Scientist: The target is a helix-turn-helix domain protein from Bacillota.

Target sequence: MRKKDTDKFFSVYREIGRKIAFYRNLRGLSQEELAAKIEVSTSHLSKIEALNTNISFSLDMLLLIAEGLDVDIAAFFNTTEVQNPYMRK

Starting minibinder: HLPPAQKIKNALQIFVALGYVVDLIQKYAKDKKLLKLANKIDKYLQKGKYKKAIKTLRKLKKEVKKKMKGKARKQAIAYIDKMIEAAKQQ

This is the structural model for those sequences.
Amino acid sequence: MRKKDTDKFFSVYREIGRKIAFYRNLRGLSQEELAAKIEVSTSHLSKIEALNTNISFSLDMLLLIAEGLDVDIAAFFNTTEVQNPYMRK
Amino acid sequence: HLPPAQKIKNALQIFVALGYVVDLIQKYAKDKKLLKLANKIDKYLQKGKYKKAIKTLRKLKKEVKKKMKGKARKQAIAYIDKMIEAAKQQ
Repeated sequence: MRKKDTDKFFSVYREIGRKIAFYRNLRGLSQEELAAKIEVSTSHLSKIEALNTNISFSLDMLLLIAEGLDVDIAAFFNTTEVQNPYMRK
Repeated sequence: HLPPAQKIKNALQIFVALGYVVDLIQKYAKDKKLLKLANKIDKYLQKGKYKKAIKTLRKLKKEVKKKMKGKARKQAIAYIDKMIEAAKQQ
């Protein structure tokens, strides 16, 4: 398996993590409650959502989180106005 | 007097913009105090404490002005200002 340079993608993972934290809060779930619901460790979920922990995570993990939050996976990839206020769709 | 759907959209934008500020901090400053303030803001946001989040955002803006330079400073301040304005509408 080739070494993956995830440093260039940490900003993308952080953006998705921020959306995870937002949707989890919107659903009224604690990190512990969501982690239990999707059978992952609370520590792992905490790192995925953390502002200052640079990590990557698998598509399978994102799919589990999307299912646990009842959120379409596309919501994690949609551009927000803050990120690109000049791009019109 | 924002409609409920717009309040949700505003909050999403604030959550995401905080991540962009942290991106800039980690790339260009790597400063512990800036990161601690960002984490404090996040805790207030998750508790829905927007008044306290605004206070802490203003403190973060002050520290960014002191500790960051050039385009990265300008970009961080722009995100922080947008977050403050969005948070005021909550």

All structures and binding effects here are computed predictions, with no experimental measurements behind them.

What happens when the binder takes Ala11Met/Phe15Asp/Ala17Val/Asn39Leu?

Colleague: Computed binding goes down sharply, so the start remains the running best. Binder Phe15 lies against target Ala21 and Phe22, and aspartate trades that for a salt bridge to target Arg18. Met11 and Val17 also loosen their contacts, while Leu39 gains some. Losing nonpolar cover around target Phe22 is a plausible cause.

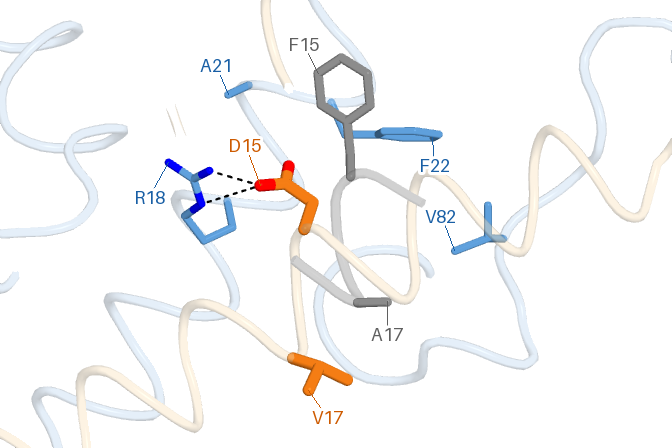
Phe15Asp/Ala17Val near target Arg18, Ala21, Phe22 and Val82, with old side chains gray, new ones orange and target residues blue. Dashes in these pictures mark polar contacts in a single prediction; the description keeps to bonds found in a majority of the models.

Scientist: What about Gly19Asn/Lys82Leu?

Colleague: It underperforms badly in silico. Glycine only grazes the target, whereas Asn19 presses on target Arg18, and neighboring binder Tyr20 loses packing against target Glu15 and Gln83. A side chain may crowd this part of helix 1, though Leu82 could contribute.

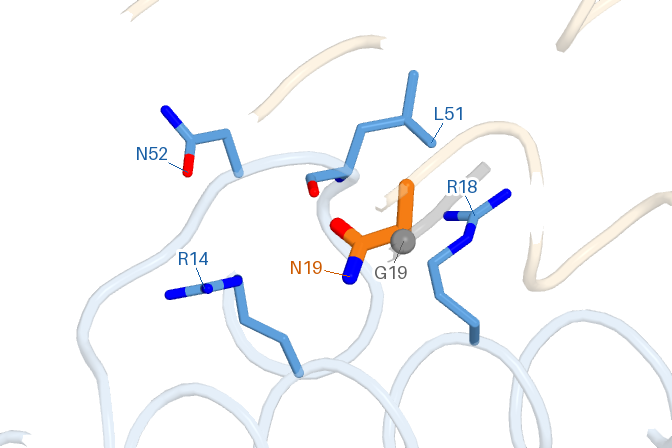
Gly19Asn beside target Arg14, Arg18 and Leu51.

Scientist: And Phe15Tyr/Tyr20Leu?

Colleague: Computed binding goes up, making this the running best. Tyr15 keeps the ring's contacts and adds packing against target Arg18. Leu20 gives up hydrogen bonds to target Glu15 and Gln83 but rests on target Val82 and Asn84. Either swap could supply the gain.

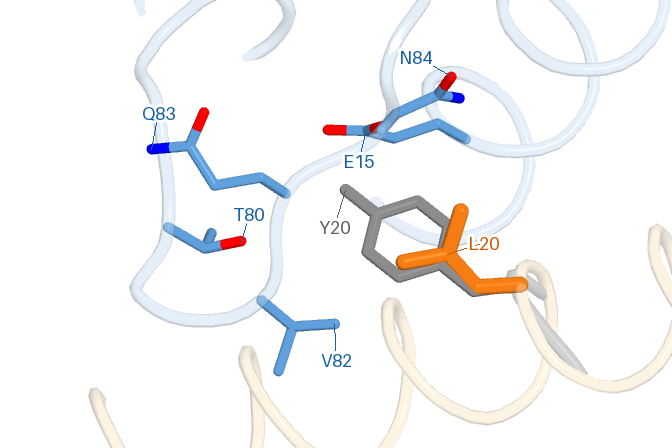
Tyr20Leu among target Glu15, Val82, Gln83 and Asn84.

Scientist: From there, what does Ala11Leu/Gln13Lys/Gln26Glu/Ile77Glu do?

Colleague: Computed binding holds about level, and the swaps are not kept. Leu11 meets target Phe22 as alanine does, and Glu77 is off the interface. Lys13 drops hydrogen bonds to the target backbone, and Glu26 drops those to target Arg14, Asn52 and Asn54, suggesting these bonds add little overall.

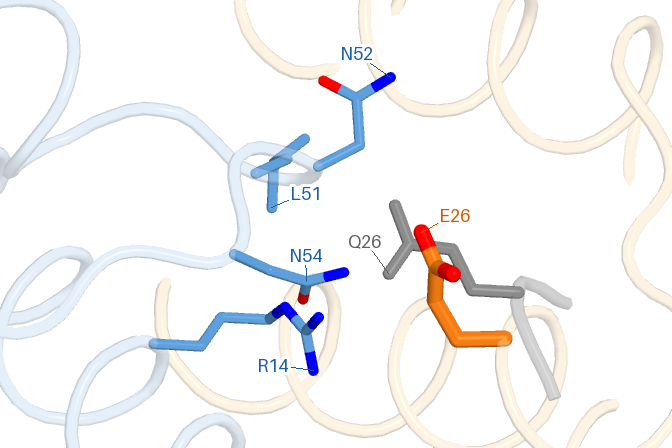
Gln26Glu with target Arg14, Asn52 and Asn54.

Scientist: How does Ile8Leu/Leu18Ile fare?

Colleague: It roughly ties in silico, leaving the running best in place. Leu8 reaches target Leu26 as well as Phe22, and Ile18 still touches target Leu51. Both sites seem to tolerate a reshaped hydrophobic side chain.

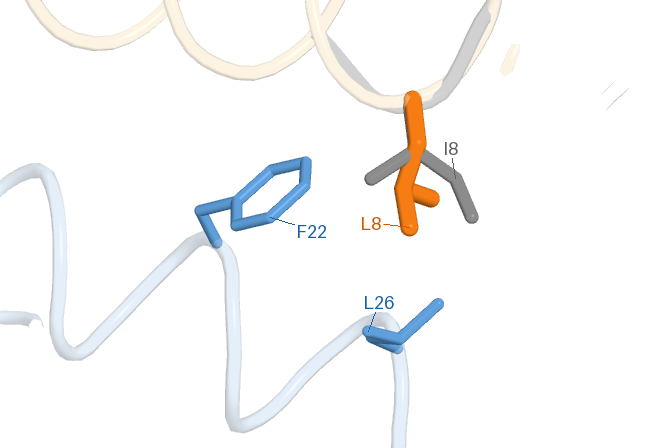
Ile8Leu next to target Phe22 and Leu26.

Scientist: What of Pro3Ser/Ile14Leu/Gln26Glu/Tyr79Phe?

Colleague: Computed binding hardly moves, so nothing carries forward. Binder positions 3 and 14 lie outside the interface, and Glu26 again sheds glutamine's hydrogen bonds. Without a hydroxyl, Phe79 loses the bond to target Gln83's backbone, but its ring stays on target Val82, which may suffice here.

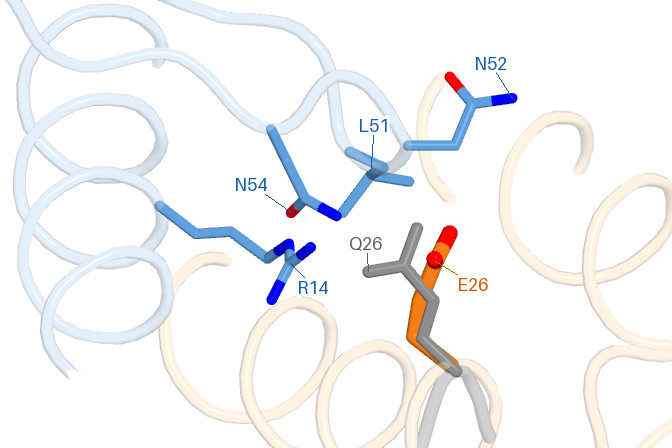
Gln26Glu alongside target Arg14, Leu51, Asn52 and Asn54.

Scientist: Suppose the step is Gln46Thr/Tyr79Thr?

Colleague: Computed binding goes far down. Binder Gln46, on helix 2, hydrogen-bonds to target Arg24 and Asn25, whereas Thr46 merely brushes Asn25. On helix 4, Thr79 loses touch with target Val82 and Gln83. Threonine is probably too short at one or both sites.

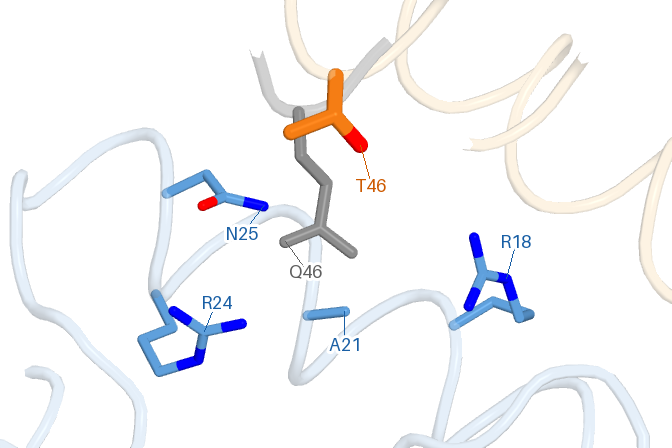
Gln46Thr near target Arg24 and Asn25.

Scientist: And Tyr15Leu/Val16Trp?

Colleague: That pair underperforms heavily in silico. Leu15 retains only target Phe22, and Trp16 leaves target Lys19 for Thr79 while staying on Glu15. The binder shifts, losing contacts with target Leu51 and Val82. The missing ring, tryptophan's bulk, or both may unseat helix 1.

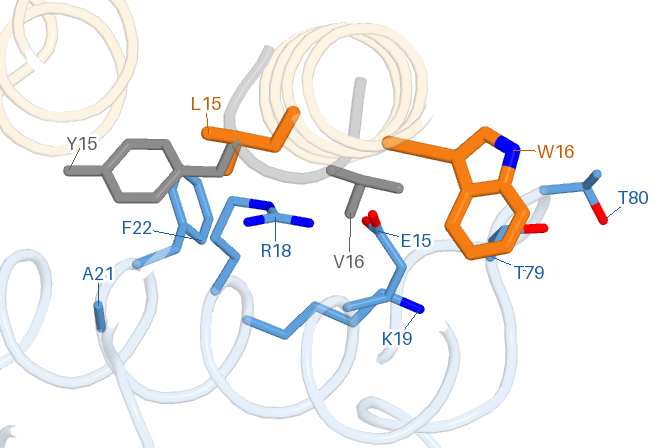
Tyr15Leu/Val16Trp with target Glu15, Arg18, Lys19, Phe22 and Thr79.

Scientist: What comes of Gln46Tyr/Lys82His?

Colleague: Down goes computed binding, by a wide margin. Tyr46 leans on target Asn25 without glutamine's hydrogen bond to target Arg24. His82, shorter and mostly uncharged, loses lysine's salt bridge to target Glu81. Either polar link could matter.

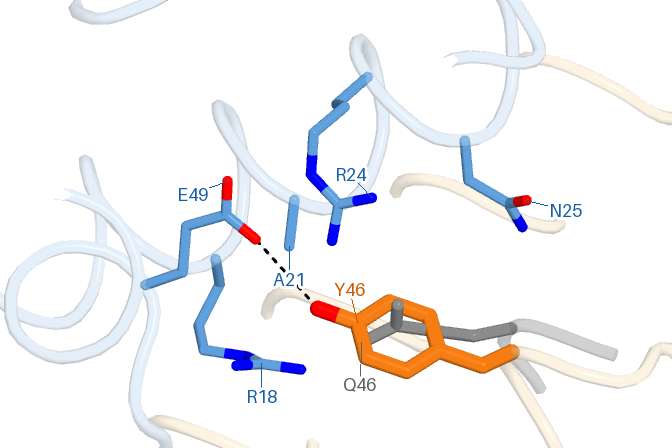
Gln46Tyr beside target Ala21, Arg24 and Asn25.

Scientist: How about Val22Tyr/Asp23Thr?

Colleague: In silico, it underperforms the running best. Tyr22 keeps target Leu51 but exchanges target Arg14 for Asn52, and Thr23 replaces a salt bridge to that arginine with a hydrogen bond. Extra bulk or lost charge might be responsible.

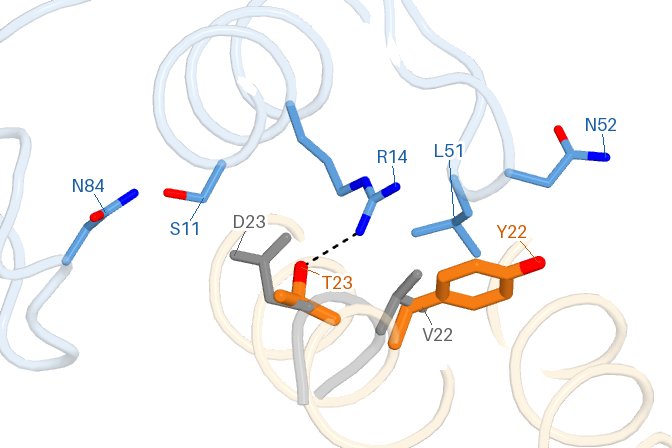
Val22Tyr/Asp23Thr near target Ser11, Arg14, Leu51 and Asn52.

Scientist: What does Ile8Arg/Ala11Leu give?

Colleague: It outperforms in silico and becomes the running best. Binder position 8 moves from target Phe22 to Leu26, where arginine's long hydrocarbon stem can lie. Leu11 offers target Phe22 more nonpolar surface than alanine. Since Leu11 also appears in an earlier tie, the gain may depend on the pairing.

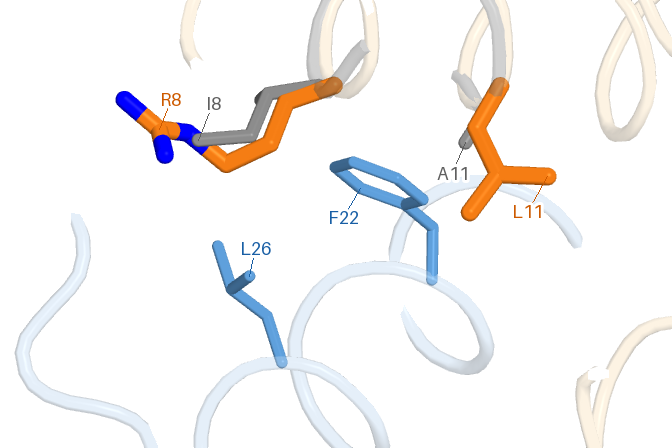
Ile8Arg/Ala11Leu with target Phe22 and Leu26.

Scientist: On that design, what about Tyr15Thr/Ala38Ile?

Colleague: Computed binding goes down steeply. Thr15 touches target Arg18 but loses Ala21 and Phe22, while Ile38, like alanine, only skims target Leu51. Aspartate, leucine and threonine at binder position 15 all accompany large drops, which points to a need for the aromatic ring.

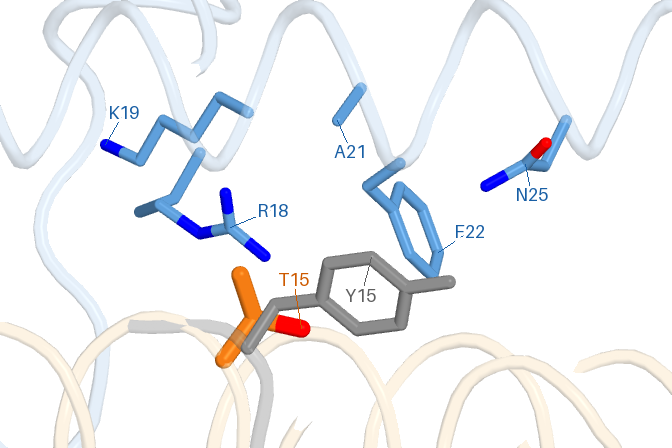
Tyr15Thr among target Arg18, Ala21 and Phe22.

Scientist: And Asp23Glu/Asn39Glu?

Colleague: Computed binding is essentially unchanged, and neither swap stays. Glu23 loses the salt bridge to target Arg14 but hydrogen-bonds to target Ser11, and Glu39 gains a bond to target Asn52. The bridge appears dispensable, or at least replaceable.

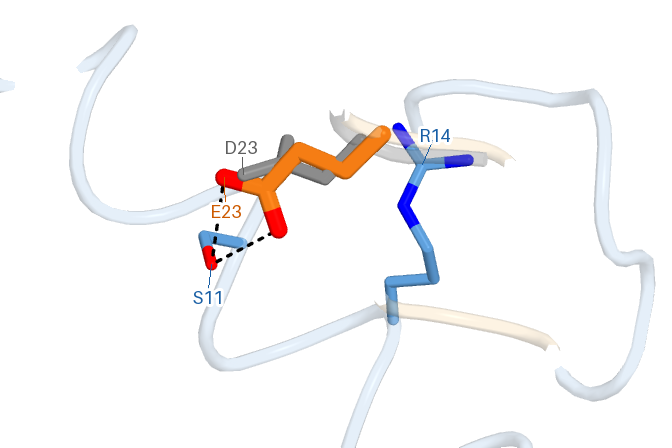
Asp23Glu beside target Ser11 and Arg14.

Scientist: What happens with Leu20Tyr/Val21Leu/Asp23Ser/Ala53Leu?

Colleague: Computed binding goes up, and all four join the running best. The restored Tyr20 hydrogen-bonds to target Glu15 and lies along the target loop from Val82 to Pro85. Ser23 leaves target Ser11 and Arg14 to hydrogen-bond with Tyr86. Leu21 and Leu53 make no lasting target contact. A broader hold on the loop may explain the gain, though no swap is isolated.

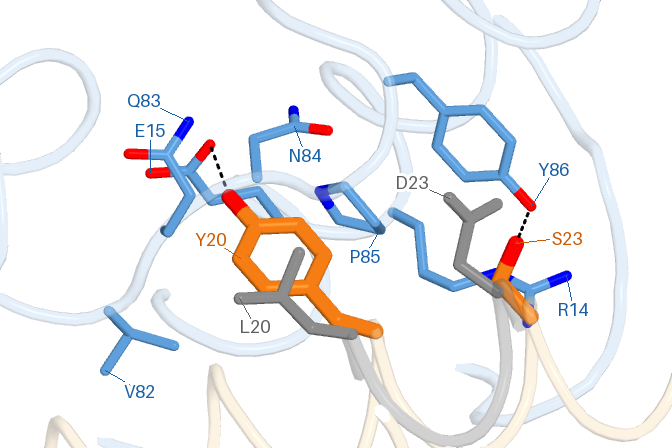
Leu20Tyr/Asp23Ser with target Arg14, Glu15 and Val82 through Tyr86.

Scientist: How does Val22Leu/Lys82Gln compare with that?

Colleague: It underperforms severely in silico. Beforehand, binder Val22 sits against target Leu51 and Asn52, and binder Lys82 against target Val82. The variant cannot be placed reliably on the target, so contacts cannot explain the drop.

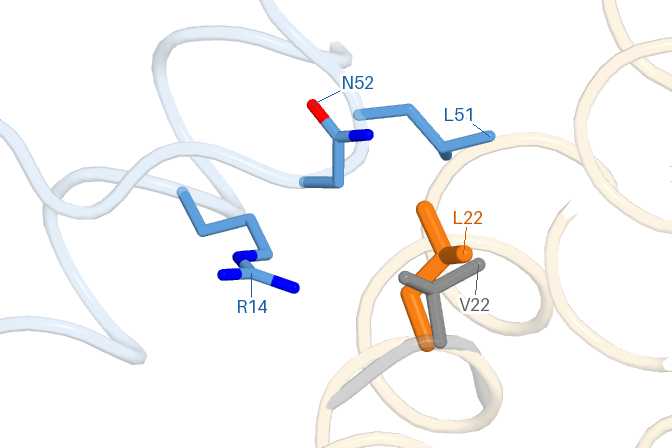
Val22Leu laid onto the earlier design's pose, near target Arg14, Leu51 and Asn52.

Scientist: And Arg8Lys/Lys82Ala?

Colleague: Computed binding goes down. Lys8 preserves the contact with target Leu26, but Ala82 cannot reach target Val82, and binder Tyr20 and Ser23 lose some packing along the same loop. That makes the shortening at position 82 the likelier cause.

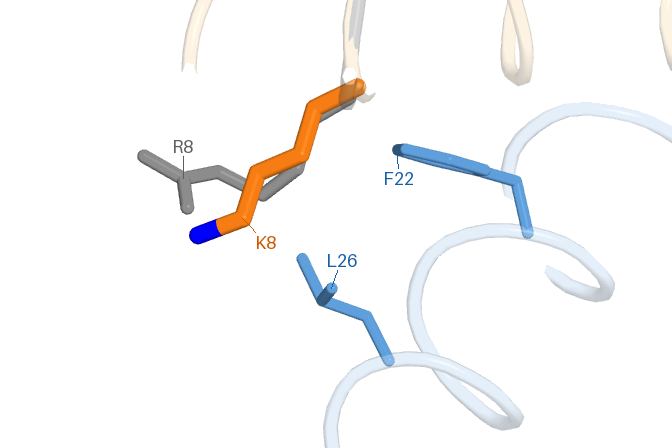
Arg8Lys next to target Phe22 and Leu26.

Scientist: What about Gln46Asp/Tyr79Phe?

Colleague: This step underperforms in silico. Asp46 forms a salt bridge with target Arg24, but now bonds to target Asn25 through its backbone, and binder Tyr15 loses its own bond to Asn25. Phe79 again loses the bond to target Gln83. Its earlier tolerance casts suspicion on Asp46, although the surrounding design now differs.

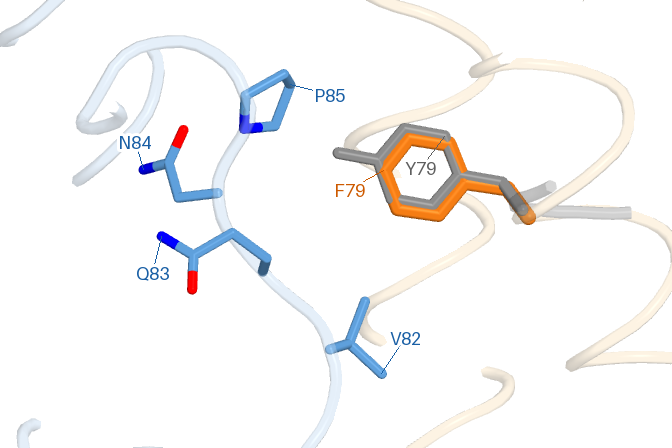
Tyr79Phe alongside target Val82, Gln83 and Pro85.

Scientist: What does Val16Leu/Asn39Asp do?

Colleague: With those, computed binding goes down. Leu16 keeps target Lys19 but trades Val82 for Thr80, while Asp39 remains peripheral. Binder Tyr15 and Leu24 lose packing on target Arg18 and Pro85, respectively. As with tryptophan, a larger residue at 16 may disturb the helix's fit.

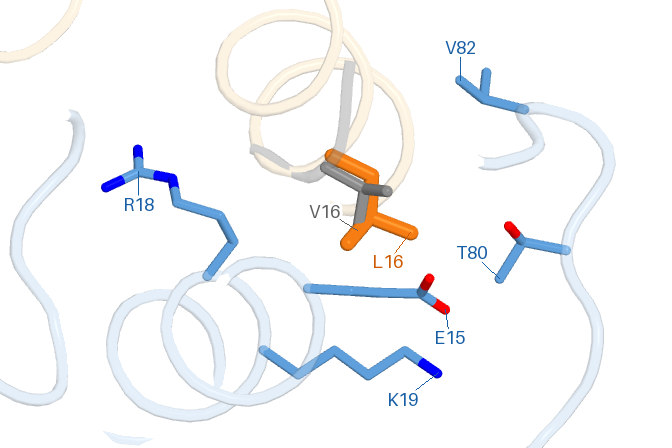
Val16Leu among target Lys19, Thr80 and Val82.

Scientist: And Arg8Phe/Gln13His/Asp42Ile/Gln46Asp?

Colleague: It underperforms greatly in silico. No trustworthy arrangement of the complex emerges, so the new contacts are unknown. Isoleucine cannot reproduce binder Asp42's salt bridge to target Arg18, and binder Gln46 is replaced again, but any of the four swaps could contribute.

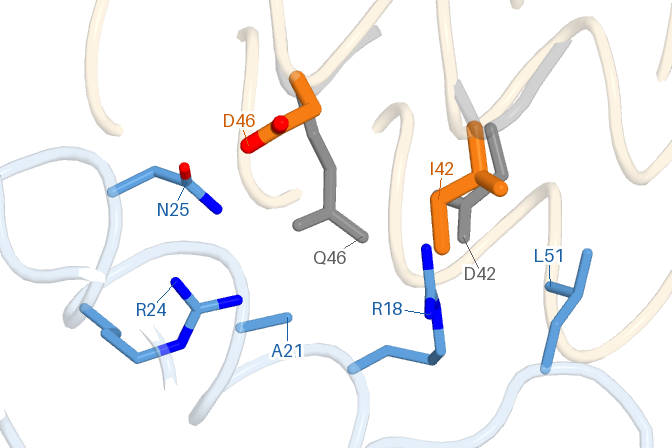
Asp42Ile/Gln46Asp laid onto the earlier design's pose, near target Arg18, Arg24, Asn25 and Leu51.

Scientist: Which design comes out best overall?

Colleague: The one carrying Ile8Arg/Ala11Leu/Phe15Tyr/Val21Leu/Asp23Ser/Ala53Leu, with position 20 back at tyrosine. It far outperforms the start in silico, and its interface is confidently predicted.

Its sequence is: HLPPAQKRKNLLQIYVALGYLVSLIQKYAKDKKLLKLANKIDKYLQKGKYKKLIKTLRKLKKEVKKKMKGKARKQAIAYIDKMIEAAKQQ

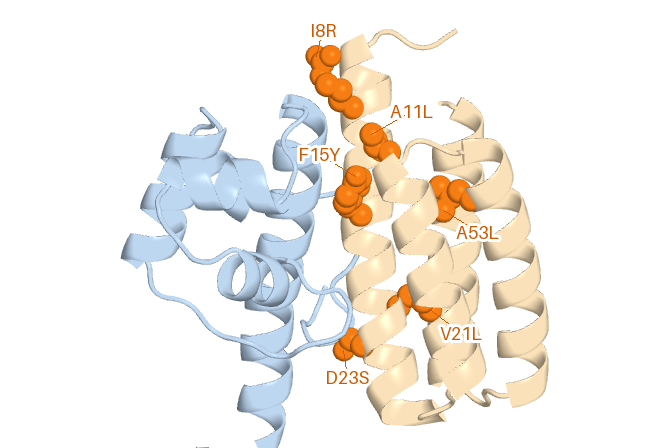
The final complex, with the target pale blue, the binder pale orange and side chains that differ from the start as orange spheres.

Scientist: So what does this target want from a binder?

Colleague: The predictions favor an interface carried by helix 1, with an aromatic ring at binder position 15 against target Arg18, Ala21 and Phe22. Binder Leu11 and Leu12 help cover that phenylalanine, and binder Arg8 reaches target Leu26. Compact valines suit positions 16 and 22, and leucine or isoleucine at 18 meets target Leu51.

Along the target loop from Val82 to Tyr86, they favor binder Tyr20 together with Ser23, a ring at 79 and a long lysine at 82. On helix 2, binder Gln46 supplies hydrogen bonds to target Arg24 and Asn25, and the acidic binder Asp42 pairs with target Arg18.

Because the swaps come in groups, these preferences are inferences. Still, the predictions argue against removing the rings at 15 or 79, enlarging 16, 19 or 22, and replacing the binder's Gln46 or Lys82.